Client: My target is the cryptic polo box 1 domain of Aedes aegypti PLK4: KKRLDIPPLNTARLLPNRHKTKNAILSIRSSGEVVLEFIKFKTRYKENRVVDVCRISSDGLRFVLYHPDGGKGVPIEEEPPDLPPGGADSIFSYENLPEKHWKKYQYAARFVQMVKAK

The starting antibody Fv is: VH: QVQLQQSGPRLVRPSQTLSLTCAISGDSISSENVVLSWIRQSPSRGLEWLGRTYYYSRWHDDYAVSVKSRITVNPDTSRNQFTLQLNSVTPEDTALYYCARNSDGDILRFDVLGYWGQGTLVTVSS VL: QSALTQPASVSGSPGQSITISCTGTSSDIGYFNAVSWYQQHPDKAPKVLLYEVDERPSGVSSRFSGSKSGNTASLTISGLQAEDQADYHCSSLTKSMLIVFGGGTKLTVL

Structure prediction before any mutation:
């Protein structure tokens, strides 16, 4: 059985941070939670909107995924979008993270390590 | 279209400072997702990443452990260029030197070197 | 010496498949799964073939594929063609966010 083979990320002792790339906004929250907001240009709204959100616990052991406004997305704001009223679309442990989400986790881990190296 | 053009002397004497310049067109070096690197290549050691500079709220640099005591990489935003300075060179520093820039405009993918200069062969010899 | 170990040379005949390995320590290659492969023809700068172990940039043939198990990454070239004759370099992002390269592999197409 294949498993994610990089160590869990950890944000202990890191200060909050926010960084925007072309397609994502990456944050470390005051709680230590890591948040990835994936951005897509929406032609109907003529603007970039947050369409997917991944939240990873400070110890790297819990992964939460949701789609704001049913995937229509929401405007980019300073705070990440809240969970939908119905809850997250998916919740996984680090140990059982499906392969289709490994690259998202790895991307977050790079961000955390970049912050540590500063 | 991003292009990198290198310049600098091709012969340097031992104990002197090797200095090279890389000019970038098609992109701003002060963009917060652009990462600029120097790499060298020799027959005996292959490709060696030397260091990088990038802008994220302020200028940052990171250097390979092997050269950290001797290297400086400096941006020049007014000319959209960056330089390599390697102090106290020896013949072991003889190599083909490349500048490079990350493929995506994404600081977190700085390890993917998609744009390279033409290369400058620098010989360190007395 | 190079932080990542590659075979010095590999050869194959047109139409065959070959695999080039790239091995390092866990801190050099095993931390982020951020392995890239570069193709370099004589007198040319390296060109990205793969990144993040197995992702192909636009314009790179699907004959090039990658994998990683533990601290060893592999580049596989299927359906070898004469133009594949080149040097191949692996690189990785270390735990300290530095870049390290392999020693390079010369591929000869017989």
């Amino acid at each position: 059985k294949k498993r994610l083979d990089i160590p869990p990320l950890n944000t202990a002792r890191l200060l909050p941070n926010r960084h925007k790339t072309k397609n994502a906004i990456l944050s470390i929250r005051s709680s230590g939670e890591v948040v990835l907001e994936f951005i897509k240009f929406k032609t109907r709204y003529k603007e970039n909107r947050v369409v997917d959100v991944c939240r990873i616990s400070s110890d790297g052991l819990r992964f939460v995924l949701y789609h704001p406004d049913g995937g229509k997305g929401v405007p980019i704001e300073e705070e990440p979008p809240d969970l939908p009223p119905g809850g997250a679309d998916s919740i996984f442990s680090y140990e059982n993270l499906p392969e289709k989400h490994w690259k998202k986790y790895q991307y977050a881990a790079r961000f955390v390590q970049m912050v540590k190296a500063k | 279209q991003v292009q990198l053009q290198q310049s600098g002397p091709r012969l340097v004497r031992p104990s002197q400072t090797l200095s090279l310049t890389c000019a970038i067109s098609g992109d701003s070096i002060s963009s917060e997702n652009v990462v600029l690197s120097w790499i060298r290549q020799s027959p005996s050691r292959g490709l060696e990443w030397l260091g990088r500079t990038y802008y994220y709220s302020r200028w940052h640099d990171d250097y390979a452990v092997s050269v950290k005591s001797r290297i400086t990489v400096n941006p020049d935003t007014s000319r959209n260029q960056f330089t390599l300075q390697l102090n106290s060179v020896t013949p072991e520093d003889t190599a083909l030197y490349y500048c490079a820039r990350n493929s995506d405009g994404d600081i977190l993918r700085f390890d993917v070197l998609g744009y390279w200069g033409q290369g400058t062969l620098v010989t360190v010899s007395s | 010496q190079s932080a990542l170990t590659q075979p010095a040379s590999v050869s194959g005949s047109p139409g065959q498949s070959i695999t080039i390995s790239c091995t390092g320590t866990s801190s050099d290659i095993g931390y982020f799964n951020a392995v890239s492969w570069y193709q370099q023809h004589p007198d040319k700068a390296p060109k990205v073939l793969l990144y993040e172990v197995d992702e192909r940039p636009s314009g790179v043939s699907s004959r090039f594929s990658g994998s990683k198990s533990g601290n060893t990454a592999s580049l596989t070239i299927s359906g070898l063609q004469a133009e594949d004759q080149a040097d191949y370099h692996c690189s990785s992002l270390t735990k300290s966010m530095l870049i390290v390269f392999g020693g390079g592999t010369k591929l000869t197409v017989l």

How does it sit?

Consultant: Every structure and binding change here is a computational prediction rather than an observation. Numbering is sequential along each chain; binder residues carry VH or VL, and unmarked residues are the target's.

VH Leu108 rests against Leu26, Tyr107, Phe111 and Met114, while VH Asn33 and VH Tyr56 hydrogen-bond to the strand around His19. Acidic binder residues pair with Lys103, Arg110 and Lys118.

Client: What about VH asparagine 33 to glutamine with VL phenylalanine 32 to serine? The asparagine touches His19, Lys20 and Thr21; the phenylalanine, Ala109, Arg110 and Gln113.

Consultant: That is predicted to destabilize the complex. Glutamine keeps only the Lys20 backbone bond, and serine just grazes Ile6. Either loss of fit could be responsible.

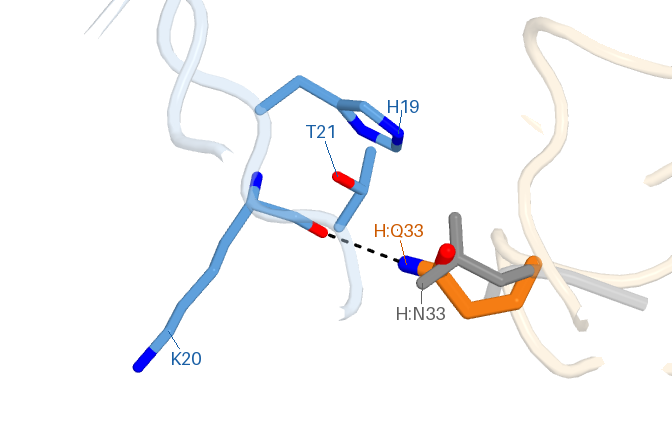
VH asparagine 33 to glutamine beside His19, Lys20 and Thr21, with the old side chain gray, the new orange and target residues blue. Throughout, dashed lines are the polar contacts of just the one model drawn; the discussion ignores those that don't recur across predictions.

Client: And VH aspartate 106 to tyrosine, VL glycine 30 to histidine and VL glutamate 52 to arginine? The aspartate contacts Thr21 and Tyr107, the glycine skims Asp5 and Ile6, and the glutamate holds Lys103 and Arg110.

Consultant: A large predicted loss, with no reliable pose. Putting arginine opposite Arg110 may turn attraction into repulsion.

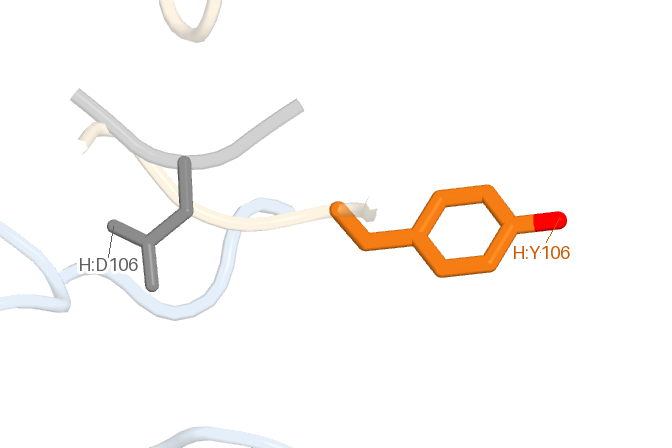
VH aspartate 106 to tyrosine, with the old binder overlaid on the new pose.

Client: VH histidine 60 to glutamine and VL leucine 93 to glutamate? They touch Lys118 and Arg110, respectively.

Consultant: Predicted binding is essentially unchanged. Glutamine still meets Lys118, and glutamate forms a salt bridge with Arg110, perhaps only repaying the cost of shedding water.

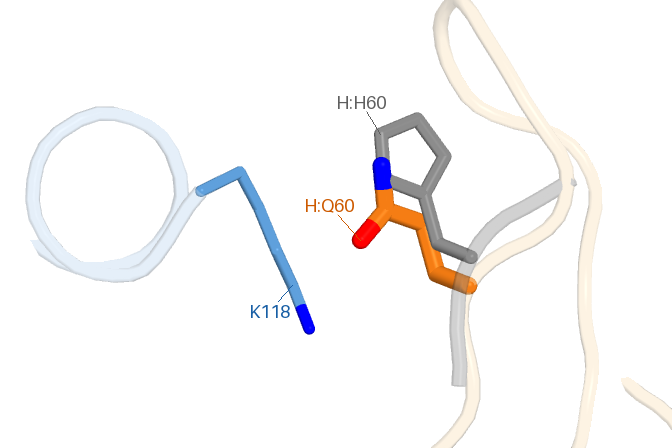
VH histidine 60 to glutamine beside Lys118.

Client: VH serine 57 to tyrosine, where serine has no steady contact?

Consultant: About as likely to bind, by the model. Tyrosine bonds to the Arg18 backbone while VH Tyr56 loses that bond, suggesting a trade. The starting design remains the incumbent.

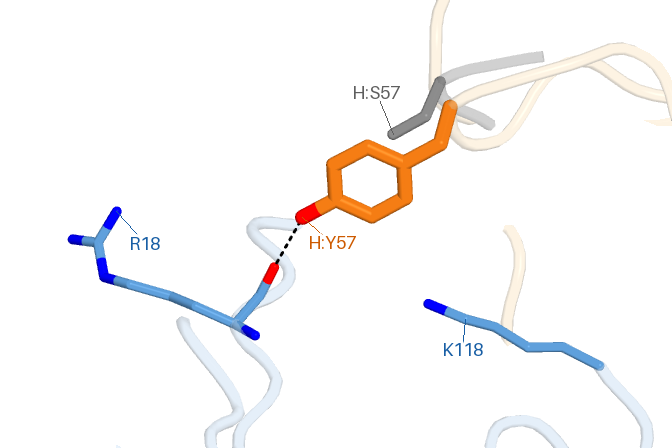
VH serine 57 to tyrosine with Arg18 and Lys118.

Client: Take VH leucine 108 to glutamine, VL glycine 30 to tyrosine and VL asparagine 33 to valine. The leucine occupies its hydrophobic patch; the others lie by Asp5 and Ile6.

Consultant: This is predicted to stabilize the complex and becomes the incumbent. Glutamine keeps the patch except Met114, tyrosine reaches Arg110, and valine lies against Asp5, Ile6 and Gln106. Added VL packing may explain it, though the swaps arrive together.

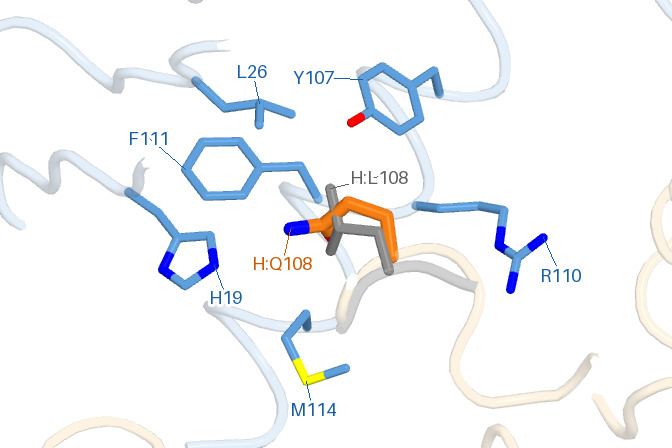
VH leucine 108 to glutamine among His19, Leu26, Tyr107, Arg110, Phe111 and Met114.

Client: What about VL tyrosine 30 to glycine alone? That ring leans on Arg110.

Consultant: Far less likely to bind, by the model. Glycine only brushes Asp5, and VH contacts with Thr21 disappear. The tyrosine matters here, possibly by steadying the whole Fv's placement.

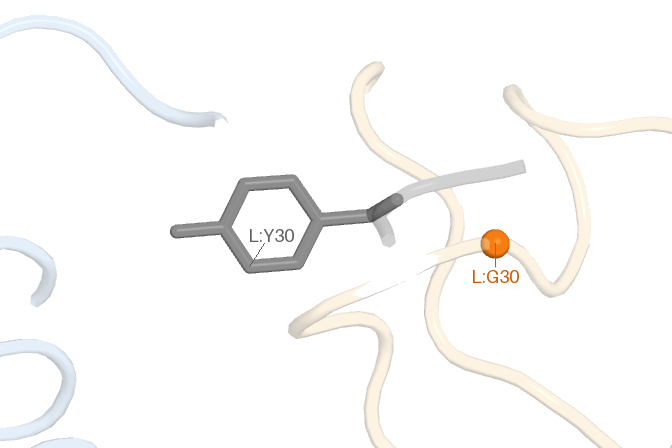
VL tyrosine 30 to glycine, with the old binder overlaid on the new pose.

Client: VH asparagine 33 to threonine, VL glutamate 52 to tyrosine and VL aspartate 54 to glutamine? The asparagine bonds to His19 and Lys20; both acids contact Lys103.

Consultant: These are predicted to destabilize the complex greatly. No dependable pose emerges, so disrupted polar contacts on both chains are only a plausible cause.

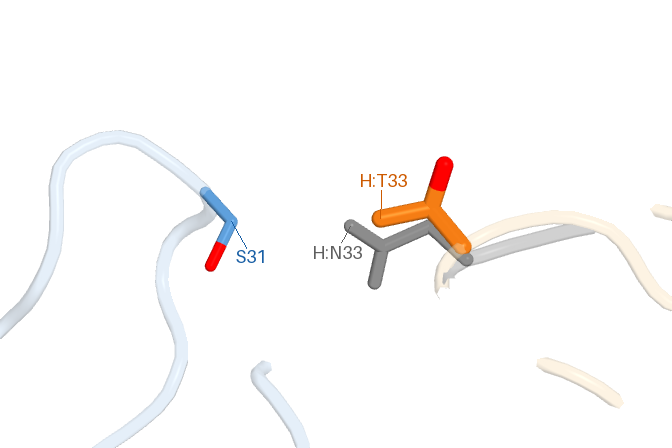
VH asparagine 33 to threonine near target Ser31, with the old binder overlaid on the new pose.

Client: And just VL aspartate 54 to tyrosine, at its salt bridge with Lys103?

Consultant: A predicted loss. Tyrosine rests against Lys103, and VH Asn33 loses its hydrogen bonds. Packing apparently cannot replace the charge pair.

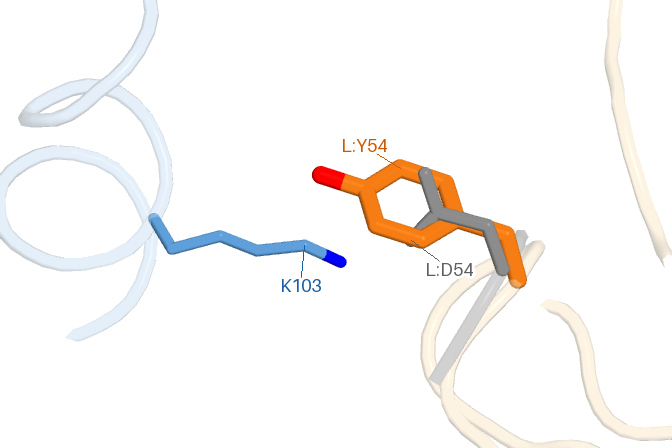
VL aspartate 54 to tyrosine beside Lys103.

Client: VL methionine 97 to histidine? The methionine touches Gln113.

Consultant: A predicted gain, making this variant the incumbent. Histidine touches Gln113 too, so the contacts don't explain it, though a polar ring may suit that amide.

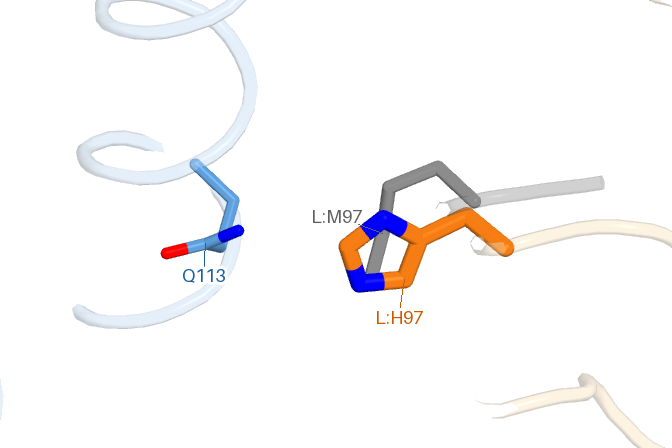
VL methionine 97 to histidine beside Gln113.

Client: VH isoleucine 107 to glutamine with VH phenylalanine 110 to glutamate? Both meet Met114, and the isoleucine also meets His19.

Consultant: The model makes this far less likely to bind and gives no trustworthy pose. Polar side chains probably make poor partners for greasy Met114.

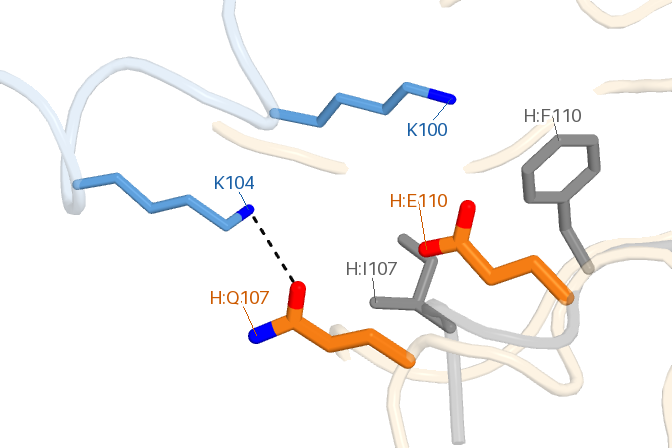
VH isoleucine 107 to glutamine and VH phenylalanine 110 to glutamate near Lys100 and Lys104, with the old binder overlaid on the new pose.

Client: Consider VH serine 57 to tyrosine, VL tyrosine 30 to glycine and VL valine 33 to aspartate. In the incumbent, the serine bonds to Lys118, the tyrosine touches Ile6, and the valine meets Asp5, Ile6 and Gln106.

Consultant: A predicted loss. The pose changes: the new tyrosine meets Arg62 and Ile91, aspartate pairs with Arg44, and glycine has no steady partner. Lost packing and an acid near Asp5 may disfavor the original placement.

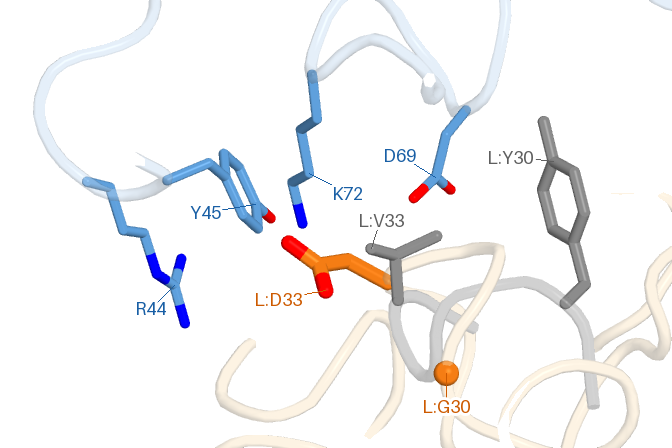
VL valine 33 to aspartate and VL tyrosine 30 to glycine with Arg44, Tyr45, Asp69 and Lys72, the old binder overlaid on the new pose.

Client: VH glutamine 108 to tyrosine and VL alanine 34 to glutamine? The former sits against Leu26, Tyr107 and Phe111; the latter scarcely reaches Arg110.

Consultant: A slight predicted gain, and both swaps enter the incumbent. Tyrosine adds His19, Thr21 and Met114, while glutamine hydrogen-bonds to Arg110. VH Asp111 loses its Arg110 salt bridge, perhaps offsetting some benefit.

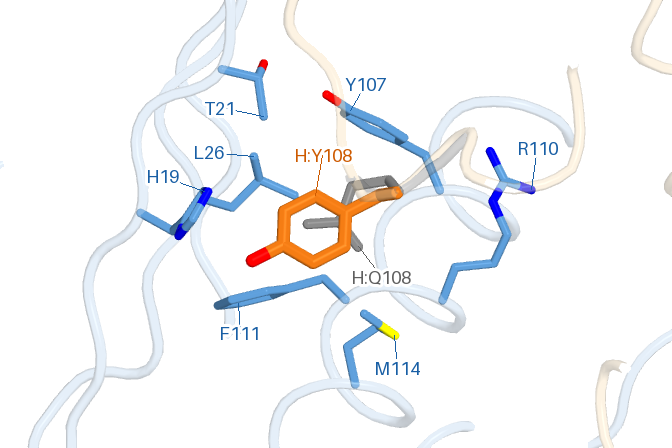
VH glutamine 108 to tyrosine among His19, Thr21, Leu26, Tyr107, Arg110, Phe111 and Met114.

Client: In that same patch, VH tyrosine 108 to leucine, plus VL glutamate 55 to aspartate at its Lys103 salt bridge?

Consultant: No appreciable predicted change, so the incumbent stays. Leucine gives up His19 and Thr21 but covers the hydrophobic patch, and aspartate keeps the bridge. Both seem to preserve the essential chemistry.

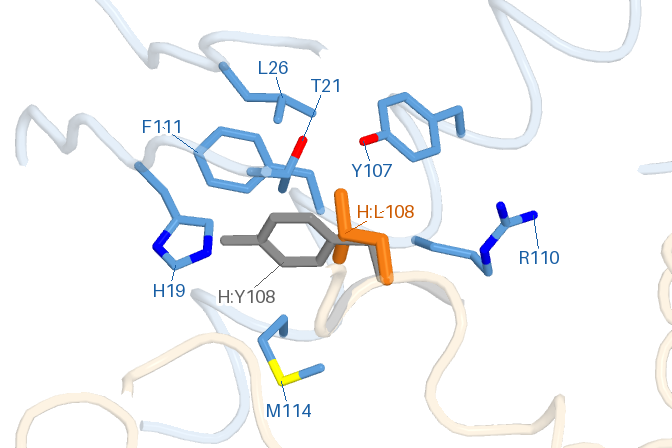
VH tyrosine 108 to leucine among His19, Thr21, Leu26, Tyr107, Arg110, Phe111 and Met114.

Client: VH asparagine 33 to glutamate, VH tyrosine 54 to leucine and VL glutamine 34 to threonine? They contact the His19 strand, Met114 and Arg110, respectively.

Consultant: Together they are predicted to destabilize the complex severely. Each replacement only grazes the old partners, so the damage may be cumulative.

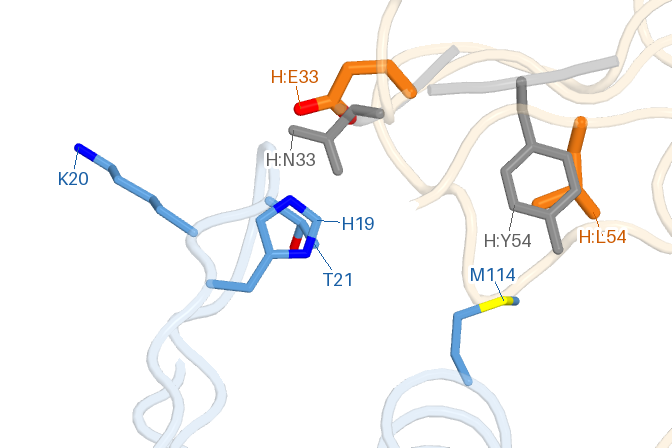
VH asparagine 33 to glutamate and VH tyrosine 54 to leucine with His19, Lys20, Thr21 and Met114.

Client: How about VH tyrosine 108 to tryptophan in the hydrophobic patch, and VL glutamate 55 to tyrosine opposite Lys103?

Consultant: A large predicted loss. Tryptophan keeps the patch but loses Thr21; the new tyrosine touches Lys103 without a salt bridge. Excess bulk, lost charge or both could be at fault.

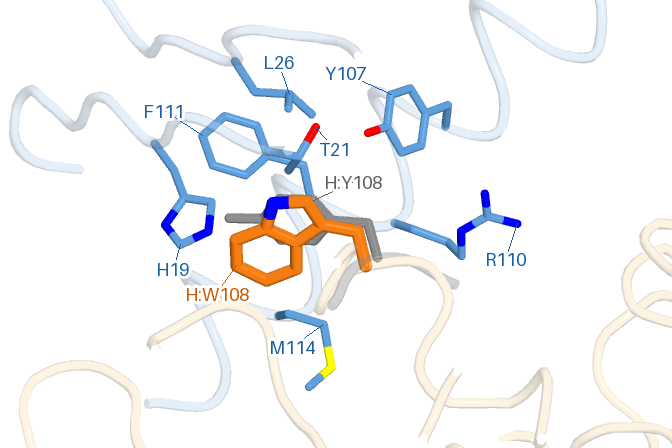
VH tyrosine 108 to tryptophan among His19, Thr21, Leu26, Tyr107, Arg110, Phe111 and Met114.

Client: Within VH, glutamate 32 to asparagine, tyrosine 56 to serine and tyrosine 108 to leucine? All touch His19, and VH Tyr56 also spans Met114 and Lys118.

Consultant: Much less likely to bind, by the model. Asparagine has no steady contact, serine bonds only to Lys118, and leucine keeps the hydrophobic patch. Since leucine is tolerated in another variant, the other swaps or the combined retreat from His19 look responsible.

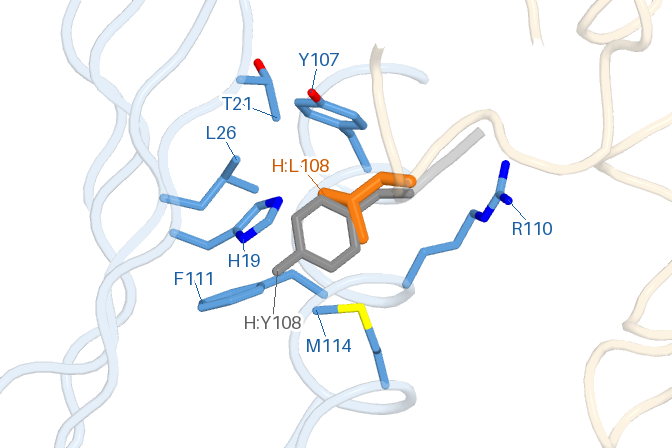
VH tyrosine 108 to leucine with His19, Thr21, Leu26, Tyr107, Arg110, Phe111 and Met114.

Client: VH histidine 60 to asparagine and VL glutamine 34 to alanine? The histidine touches Lys118, and the glutamine bonds to Arg110.

Consultant: Predicted stability holds level, and the incumbent stays. Asparagine keeps Lys118. Alanine hardly reaches Arg110, but VH Asp111 regains its salt bridge there, which may compensate.

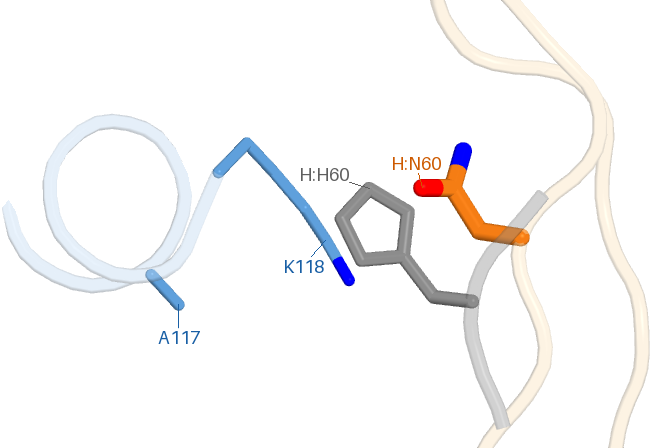
VH histidine 60 to asparagine beside Ala117 and Lys118.

Client: VH arginine 109 to leucine? The arginine lies against Tyr107, near the like charge of Arg110.

Consultant: A large predicted loss. Leucine finds no steady contact, and packing elsewhere on His19, Met114 and Lys118 thins. Arginine's reach, or its support of the loop, probably outweighs any repulsion.

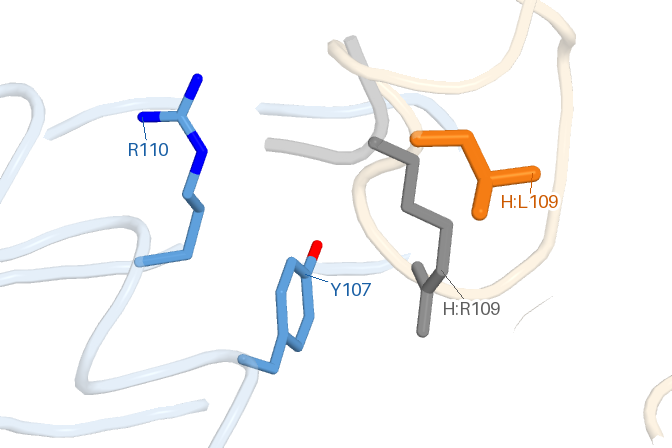
VH arginine 109 to leucine with Tyr107 and Arg110.

Client: Which design comes out best?

Consultant: The incumbent, which by the model is far more likely to bind than the start: VH: QVQLQQSGPRLVRPSQTLSLTCAISGDSISSENVVLSWIRQSPSRGLEWLGRTYYYSRWHDDYAVSVKSRITVNPDTSRNQFTLQLNSVTPEDTALYYCARNSDGDIYRFDVLGYWGQGTLVTVSS VL: QSALTQPASVSGSPGQSITISCTGTSSDIYYFVQVSWYQQHPDKAPKVLLYEVDERPSGVSSRFSGSKSGNTASLTISGLQAEDQADYHCSSLTKSHLIVFGGGTKLTVL

Its changed residues are VH Tyr108, VL Tyr30, VL Val33, VL Gln34 and VL His97, and its interface is confidently predicted.

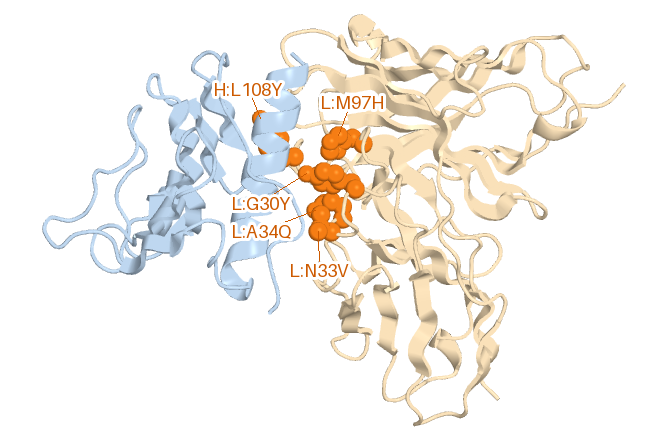
The final complex, target pale blue and binder pale orange, with side chains that differ from the start as orange spheres.

Client: So what does this target want?

Consultant: The predictions favor tyrosine or leucine at VH 108 over Leu26, Tyr107, Phe111 and Met114, with hydrophobic VH Ile107 and VH Phe110 beside Met114 and VH Arg109 against Tyr107. Along the His19 strand, they favor the short amide of VH Asn33 and the ring of VH Tyr56.

On VL, they favor tyrosine at 30, valine at 33, histidine at 97, and acids at 52, 54 and 55 facing Lys103 and Arg110. VH 60 and VL 34 appear to allow some variation. Single swaps support VH Arg109, VL Tyr30, VL Asp54 and VL His97; the rest is inferred from combinations.

They argue against trading those acids for aromatics, making VH 107 and VH 110 polar together, withdrawing from His19, or removing an arginine merely because a like charge sits nearby.